Changing a minibinder against a Bacteroidota MmcQ/YjbR family protein

The starting design is a helical minibinder of 82 residues that sits against an MmcQ/YjbR family DNA-binding protein from Bacteroidota.

Starting design: MARRRRRLRGSEARELREIARELEELLDLLDDRELLEYAVRLARIGQVSPAGMILWALADESDESVEDWEERFREVAREEAQ

Target: MDIEILRSICLSFPAVTEEVKWGNDLCFCVGEKMFCVTSLEPPHTFSFKVTDAKFDELSGSEGFKPAPYLARAKWVFVADPSKLSRKDLKNYLQQSYDLIKAKITKNNEKISE

This is the structural model for those sequences.
Amino acid sequence: MDIEILRSICLSFPAVTEEVKWGNDLCFCVGEKMFCVTSLEPPHTFSFKVTDAKFDELSGSEGFKPAPYLARAKWVFVADPSKLSRKDLKNYLQQSYDLIKAKITKNNEKISE
Amino acid sequence: MARRRRRLRGSEARELREIARELEELLDLLDDRELLEYAVRLARIGQVSPAGMILWALADESDESVEDWEERFREVAREEAQ
Repeated sequence: MDIEILRSICLSFPAVTEEVKWGNDLCFCVGEKMFCVTSLEPPHTFSFKVTDAKFDELSGSEGFKPAPYLARAKWVFVADPSKLSRKDLKNYLQQSYDLIKAKITKNNEKISE
Repeated sequence: MARRRRRLRGSEARELREIARELEELLDLLDDRELLEYAVRLARIGQVSPAGMILWALADESDESVEDWEERFREVAREEAQ
């Protein structure tokens, strides 16, 4: 995976920040909640959030598996990014971003700005 | 060096799926405190990224921030050091 492609897509969404955490994890966040994480070390495998239905579907699919440590929160891990088209990659990352953003709105009952 | 694809051969990708499934089953059985204890132990043996992912999972499953979970993580770490 070319990490710059992943960065380009993630940073194209509104209000996204990126930060390195826990040594070598590049985390893409909206409202201080992560929606995508990758390793700074090649091959830059990555994880993102999906719906419950999509988790069931993708967990058994080629190139995907339940994300280590994050699977209970319905994250999937892409072990072979070459199995993803750029269109699919963009769609999955958009979906993850939307899911996480929706949780921020729920958490921010007093946000008026 | 174009050796990066070899690190994720089919057998290695299958091992990663098996490990994730086993961890998923374990994590599904743990409550928040037990998960924090597990994350503390992972961090103590140098598995800092795995510990961080657990904190993100807790934050994702709750209405609380990862910073809130990091604070609780540190509290548990202090308790286990006593």

The binder's third helix makes most of the contacts. Along it, M53 lies against target D25, V37 and L70, W56 covers a patch around target K21 and M34, and D60 forms salt bridges with target K49 and K103. Binder L27, L42, P50 and I54 gather around Y69, in a target loop. Every structure and every effect on binding described here comes from computation, not from an experiment.

1. Q: Is the variant with L27I, L30D and A57G a stronger binder than the starting design? A: No, it is predicted to be equivalent, so the starting design stays. In the first helix, I27 trades target Y69 and R72 for F55 and A71, while G57 in the third gives up most of its contact with target L70. Loop residue 30 only grazes the target either way. New links from binder L29 and D32 to target R72 may offset the losses.

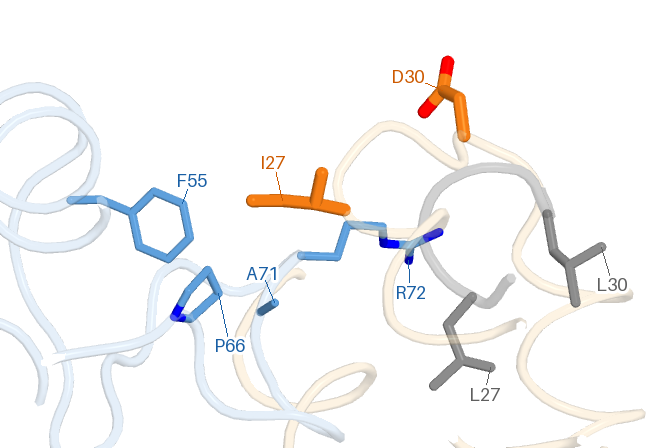
L27I and L30D near target F55, P66, A71 and R72 (blue), with old side chains gray, new ones orange and the old binder laid onto the new pose. Only one of the repeated predictions is pictured each time, with dashes for its possible hydrogen bonds; some don't hold up in repeat predictions, and the text doesn't count them.

2. Q: Does A20E make the association with the target less stable? A: No, the modelled association becomes more stable, and this is now the best design so far. The alanine in the first helix has no steady partner, whereas the longer, negatively charged glutamate reaches target K65. That salt bridge is the likely source of the gain.

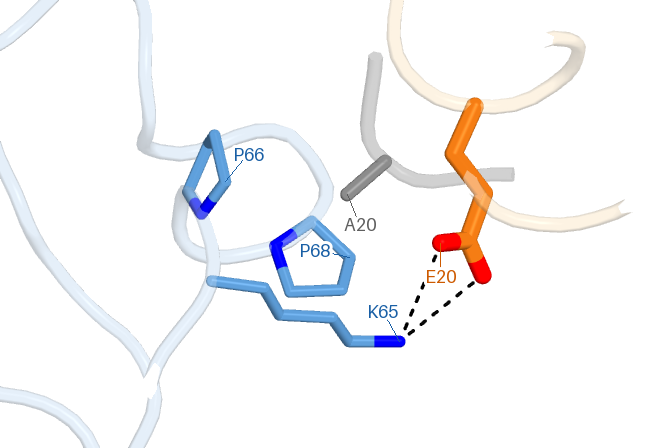
A20E beside target K65, P66 and P68.

3. Q: Real talk, are L23I, A51E and E61A bad news for binding? A: Yes, predicted binding suffers badly, and the changes are dropped. Beforehand, binder L23 rests on target Y69, A51 brushes target W22, and E61 pairs with target R72. The variant cannot be placed reliably on the target, so there are no new contacts to show which change does the harm.

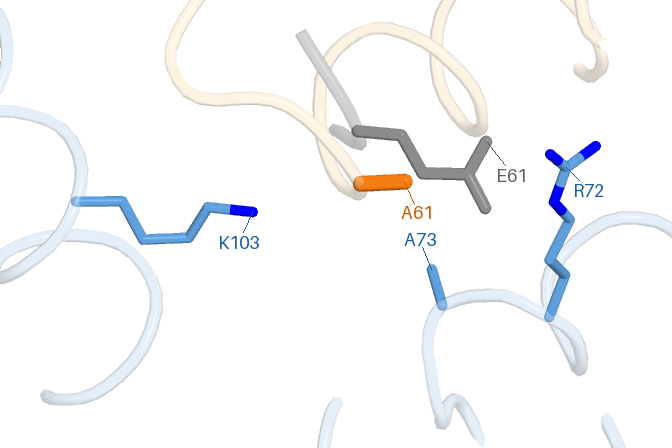
E61A with target R72, A73 and K103.

4. Q: Do G52W, A59W and E61M strengthen or weaken the complex? A: They weaken it in the prediction and are not kept. All three third-helix residues find partners: W52 meets target K21, W59 meets target E32 and K33, and M61 meets target R72 and A73. However, the backbone hydrogen bond with K33 and the salt bridge to R72 disappear, and binder L23, M53 and L55 each lose a contact. The added bulk may disturb the existing fit.

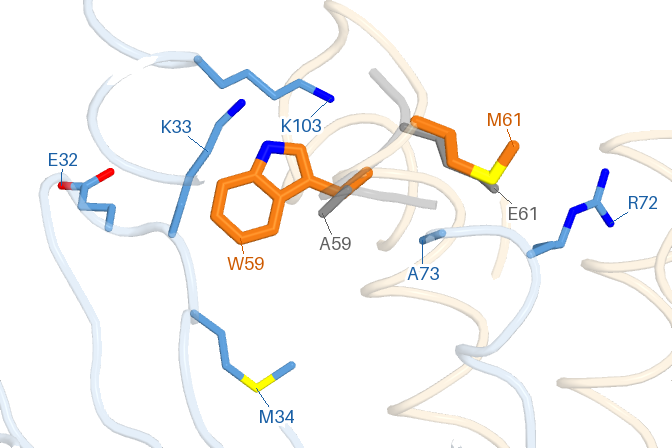
E61M and A59W among target E32, K33, M34, R72, A73 and K103.

5. Q: Is the variant with D28L, L55A and F73L a stronger binder than the best design so far? A: No, it is predicted to be weaker and is set aside. L28 settles against target R72, which the aspartate hardly reaches. But shrinking binder L55 and F73, in the third and fourth helices, takes both off target W22. Losing that nonpolar cover may outweigh the gain, even though binder M53 and W56 now touch the ring.

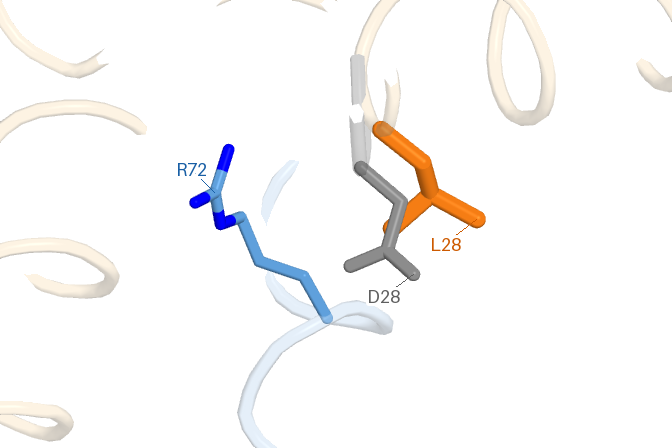
D28L next to target R72.

6. Q: Do E24A, L30A and D60A make the association less stable? A: Yes, far less stable by computation, so they are discarded. A60 keeps a backbone hydrogen bond with target K103, but without a carboxylate it loses the salt bridges to target K49 and K103 and the hydrogen bond to target W75. A24 lets go of target Y69 and A71, A30 gains a backbone hydrogen bond with target R72, and the binder shifts. The lost acid at 60 is a plausible cause, though it is not tested alone.

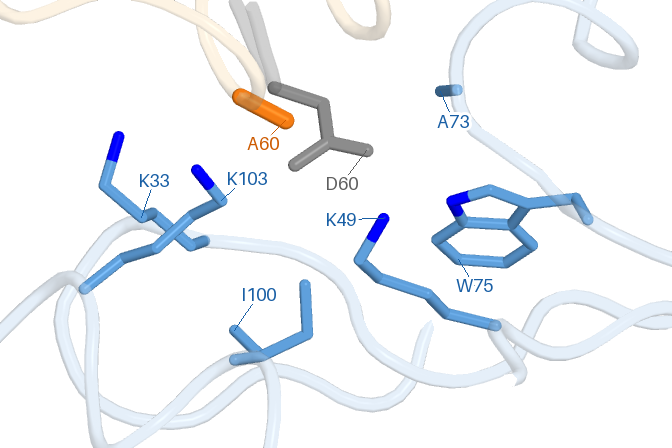
D60A with target K33, K49, A73, W75, I100 and K103.

7. Q: Are D28F, V48P and S62N bad news for binding? A: No, very good news: predicted binding rises sharply, making this the best design so far. F28 lays a broad nonpolar ring against target F55, A71 and R72, where the aspartate makes almost no contact. P48 stays on target W22, and N62 loses a backbone hydrogen bond with target K33. Binder D32 and D63 gain salt bridges to target R72 and K103, while binder E20 loses its own. The ring is an appealing explanation, but the credit belongs to the changes as a group.

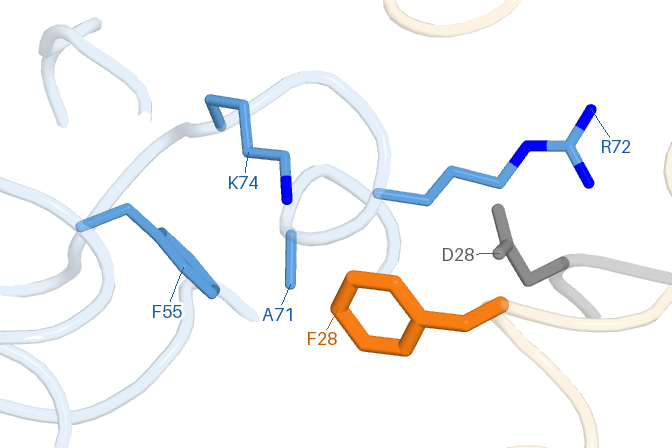
D28F with target F55, A71, R72 and K74.

8. Q: Does L42N strengthen or weaken the complex? A: It greatly weakens the modelled complex, so leucine stays. From the second helix, L42 presses against the ring of target Y69, while the polar asparagine makes no lasting contact. Binder F28 also leaves target F55. This single change suggests that the tyrosine needs a nonpolar neighbor here.

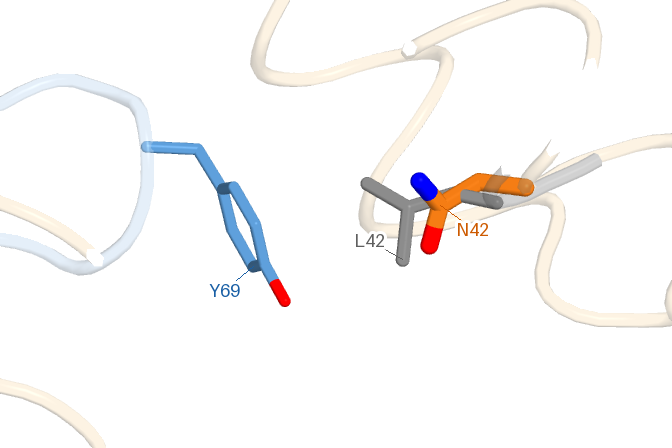
L42N beside target Y69.

9. Q: Is the variant with L27I, W56Y and D60E a stronger binder than the best design so far? A: No, its predicted binding is equivalent, and it is not adopted. I27 keeps the leucine's contacts. Y56 stays on target M34 and swaps target K33 for W22 and K21, hydrogen bonding to the latter. E60 loses the salt bridge to target K103 but still holds target K49 and W75, so these conservative changes seem to preserve most of the chemistry.

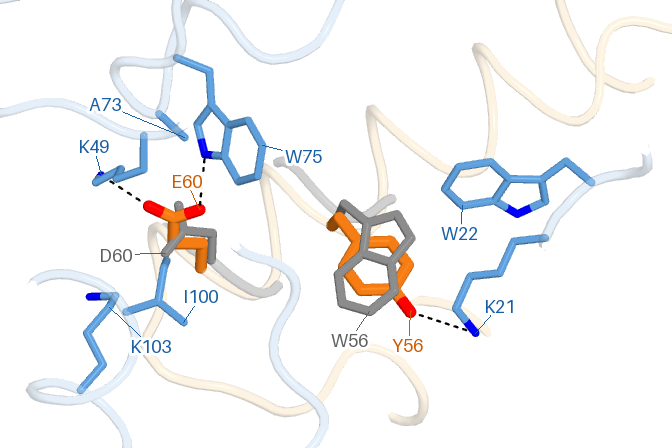
D60E and W56Y with target K21, W22, K49, W75 and K103.

10. Q: Does M53K make the association less stable? A: Yes, it is expected to be much less stable, and methionine stays. M53 reaches from the third helix to target D25, V37 and L70, but lysine keeps only L70 and forms no salt bridge with D25. Binder F28 also slips off target F55 and A71. A charge is probably costly in this largely nonpolar spot.

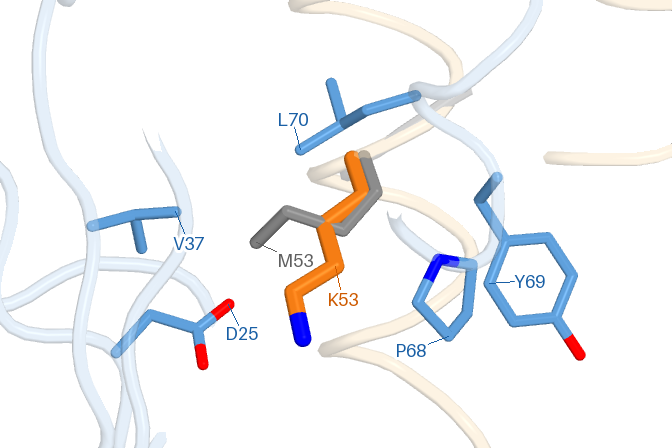
M53K among target D25, V37, P68, Y69 and L70.

11. Q: Real talk, are L27I, W56E and E61V bad news for binding? A: No, good news: computed binding rises, and all three join the best design so far. E56 forms a salt bridge with target K21 while lying along target W22 and M34. V61 gives up the salt bridge to target R72 but still rests against it and target A73. I27 keeps target Y69 and the backbone hydrogen bond with R72. The new charge pair may help, but its share cannot be separated out.

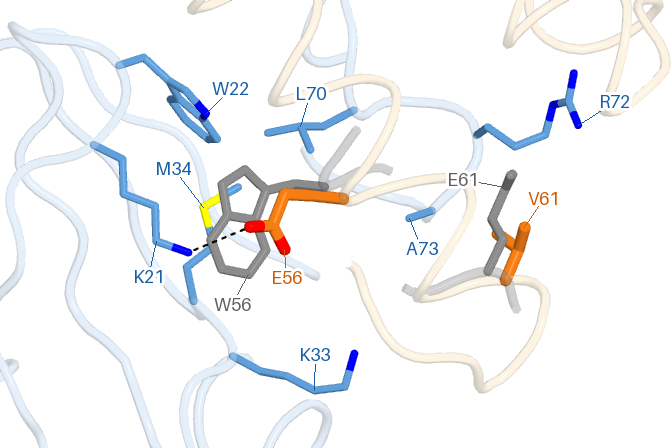
W56E and E61V with target K21, W22, M34, R72 and A73.

12. Q: Does R4M strengthen or weaken the complex? A: It is predicted to do neither, and arginine stays. Position 4 lies in a loop near the start of the binder, where neither side chain holds on to the target.

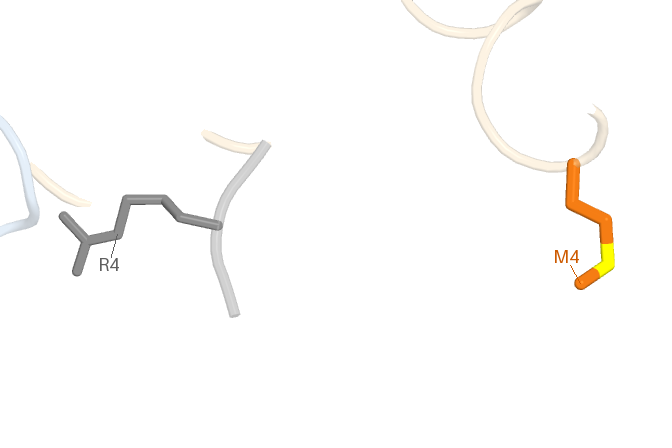
R4M, with the old binder laid onto the new pose and no target residue near enough to draw.

13. Q: Is the variant with F28D, P48V and D60E a stronger binder than the best design so far? A: No, it is modelled as far weaker and is dropped. D28 loses the ring's contacts with target F55, A71 and R72, and binder I27 leaves target Y69. V48 touches target W22 more fully, while E60 loses the salt bridge to target K103 and gains a hydrogen bond to target W75. Since D60E is tolerated in variant 9, suspicion falls mainly on the missing ring.

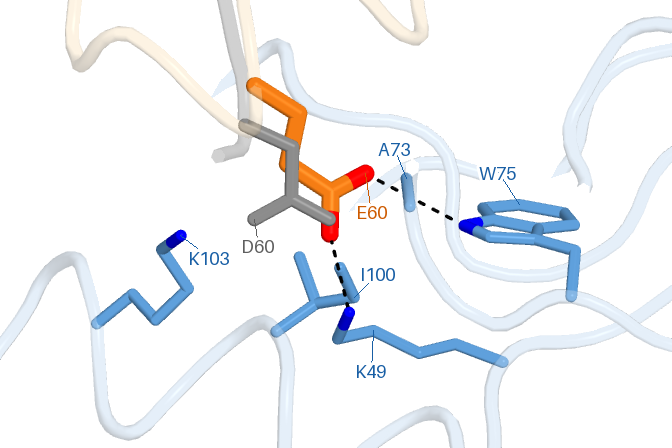
D60E with target K49, A73, W75, I100 and K103.

14. Q: Do I54K, D60A and E64K make the association less stable? A: Yes, predicted stability falls steeply, and none is kept. Beforehand, binder I54 lies on target Y69, D60 pairs with target K49 and K103, and loop residue E64 skims target K33. No dependable arrangement emerges for the variant, so the cause is uncertain. Adding positive charge near a lysine-rich surface could hurt, as could placing a charge beside the tyrosine.

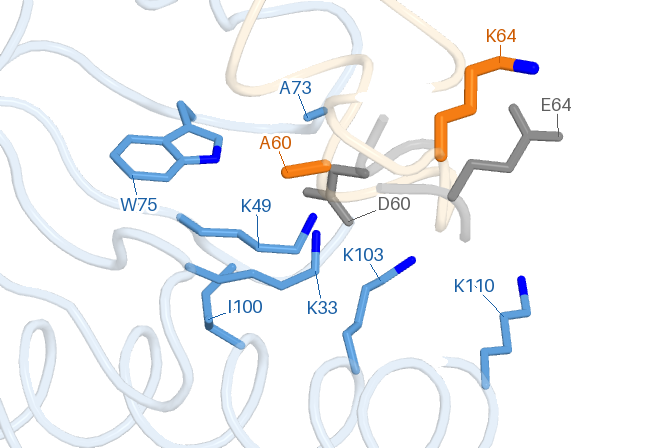
D60A and E64K laid onto the earlier design's pose, near target K33, K49, W75, K103 and K110.

15. Q: Are P48L, S49E and E56H bad news for binding? A: Yes, modelled binding suffers, so the variant is left behind. S49 hydrogen bonds to target D25, whereas glutamate puts a negative charge next to that acid. H56 keeps target W22 and M34 but loses the salt bridge to target K21, and position 48 stays marginal. Both electrostatic changes may contribute, along with binder L42 and I54 coming off target Y69.

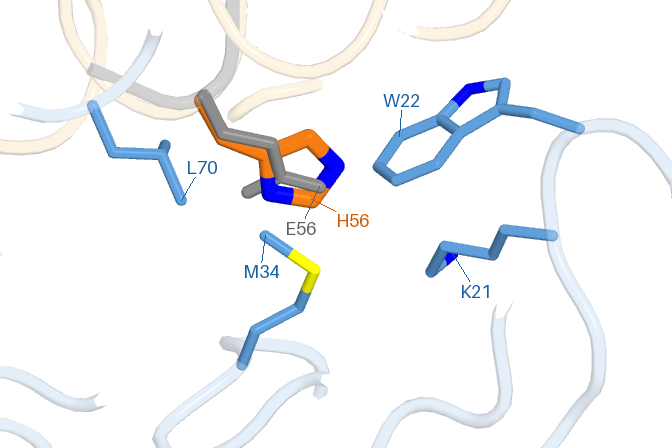
E56H with target K21, W22, M34 and L70.

16. Q: Does P50Q strengthen or weaken the complex? A: It weakens the computed complex, and proline stays. Both residues lie against target Y69, so the contacts do not explain the result. Proline's rigid ring may help shape the beginning of the third helix.

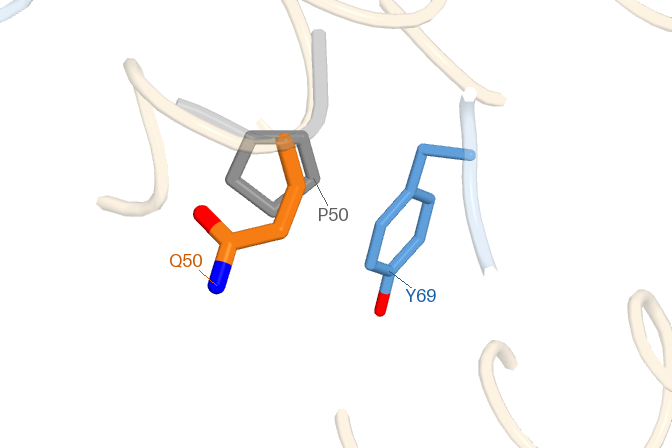
P50Q beside target Y69.

17. Q: Is the variant with L23I, E56I and D63P a stronger binder than the best design so far? A: No, it is expected to be weaker and is not carried forward. I56 adds contact with target L70 but cannot pair with target K21, and P63 removes a binder loop's salt bridges to target K103 and K106. I23 stays on target Y69, although binder I27 loses both that residue and target R72. The missing acids and the looser first helix could each matter.

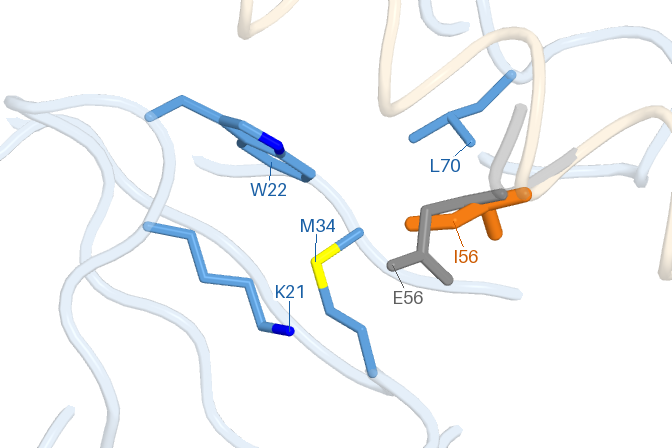
E56I with target K21, W22, M34 and L70.

18. Q: Does L23W make the association less stable? A: Yes, much less stable in the prediction, so leucine stays. Tryptophan still touches target Y69, but binder I27, a helical turn away, no longer does. The large ring probably crowds the cluster around the tyrosine.

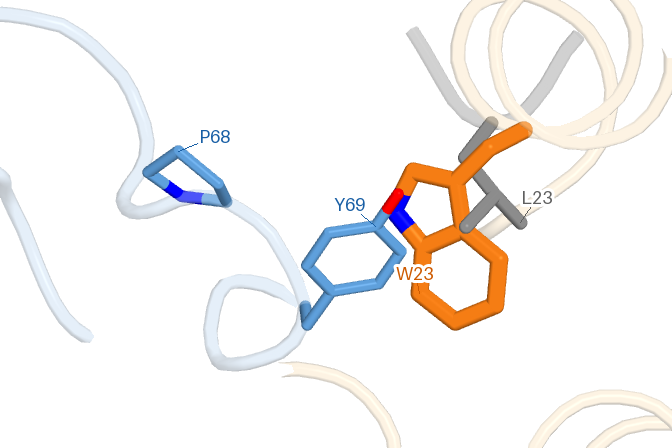
L23W beside target P68 and Y69.

The best design overall is variant 11, which carries A20E, L27I, D28F, V48P, W56E, E61V and S62N. It is predicted to bind far better than the starting design, and its interface is modelled with confidence.

Final design: MARRRRRLRGSEARELREIERELEELIFLLDDRELLEYAVRLARIGQPSPAGMILEALADVNDESVEDWEERFREVAREEAQ

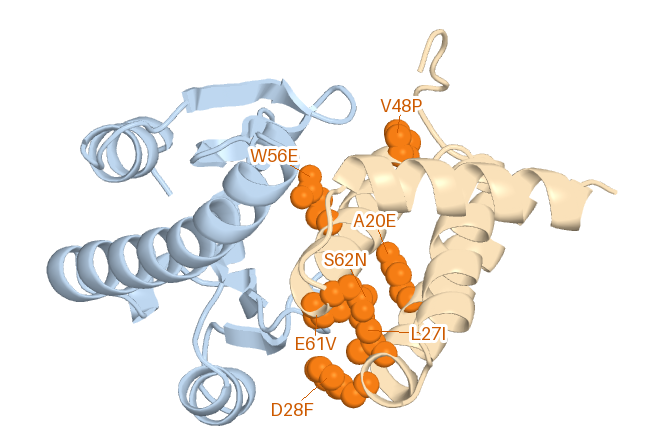
The whole final complex, with the target pale blue, the binder pale orange and the side chains that differ from the start as orange spheres.

What does this target want from a binder? The predictions favor a close-fitting nonpolar cradle for target Y69, built from binder L23, I27, L42, P50 and I54, along with methionine at binder position 53 against target V37 and L70. Single changes give the clearest support for L23, L42, P50 and M53. Grouped changes also point to an aromatic ring at binder position 28, facing target F55, A71 and R72.

Around this core, the predictions favor acids opposite the target's lysines: binder E56 for K21, binder D60 for K49 and K103, and binder D63 for K103 and K106, although these are only tested alongside other changes. Glutamate at binder position 20 helps on its own, first pairing with target K65 and, in the final design, hydrogen bonding to target Y69.

On the binder, the predictions argue against polar or charged replacements at 42, 50 and 53 and against a bulky ring at 23. With less certainty, they also disfavor lysine at 54, an acid at 49 next to target D25, and removing the acid at 60.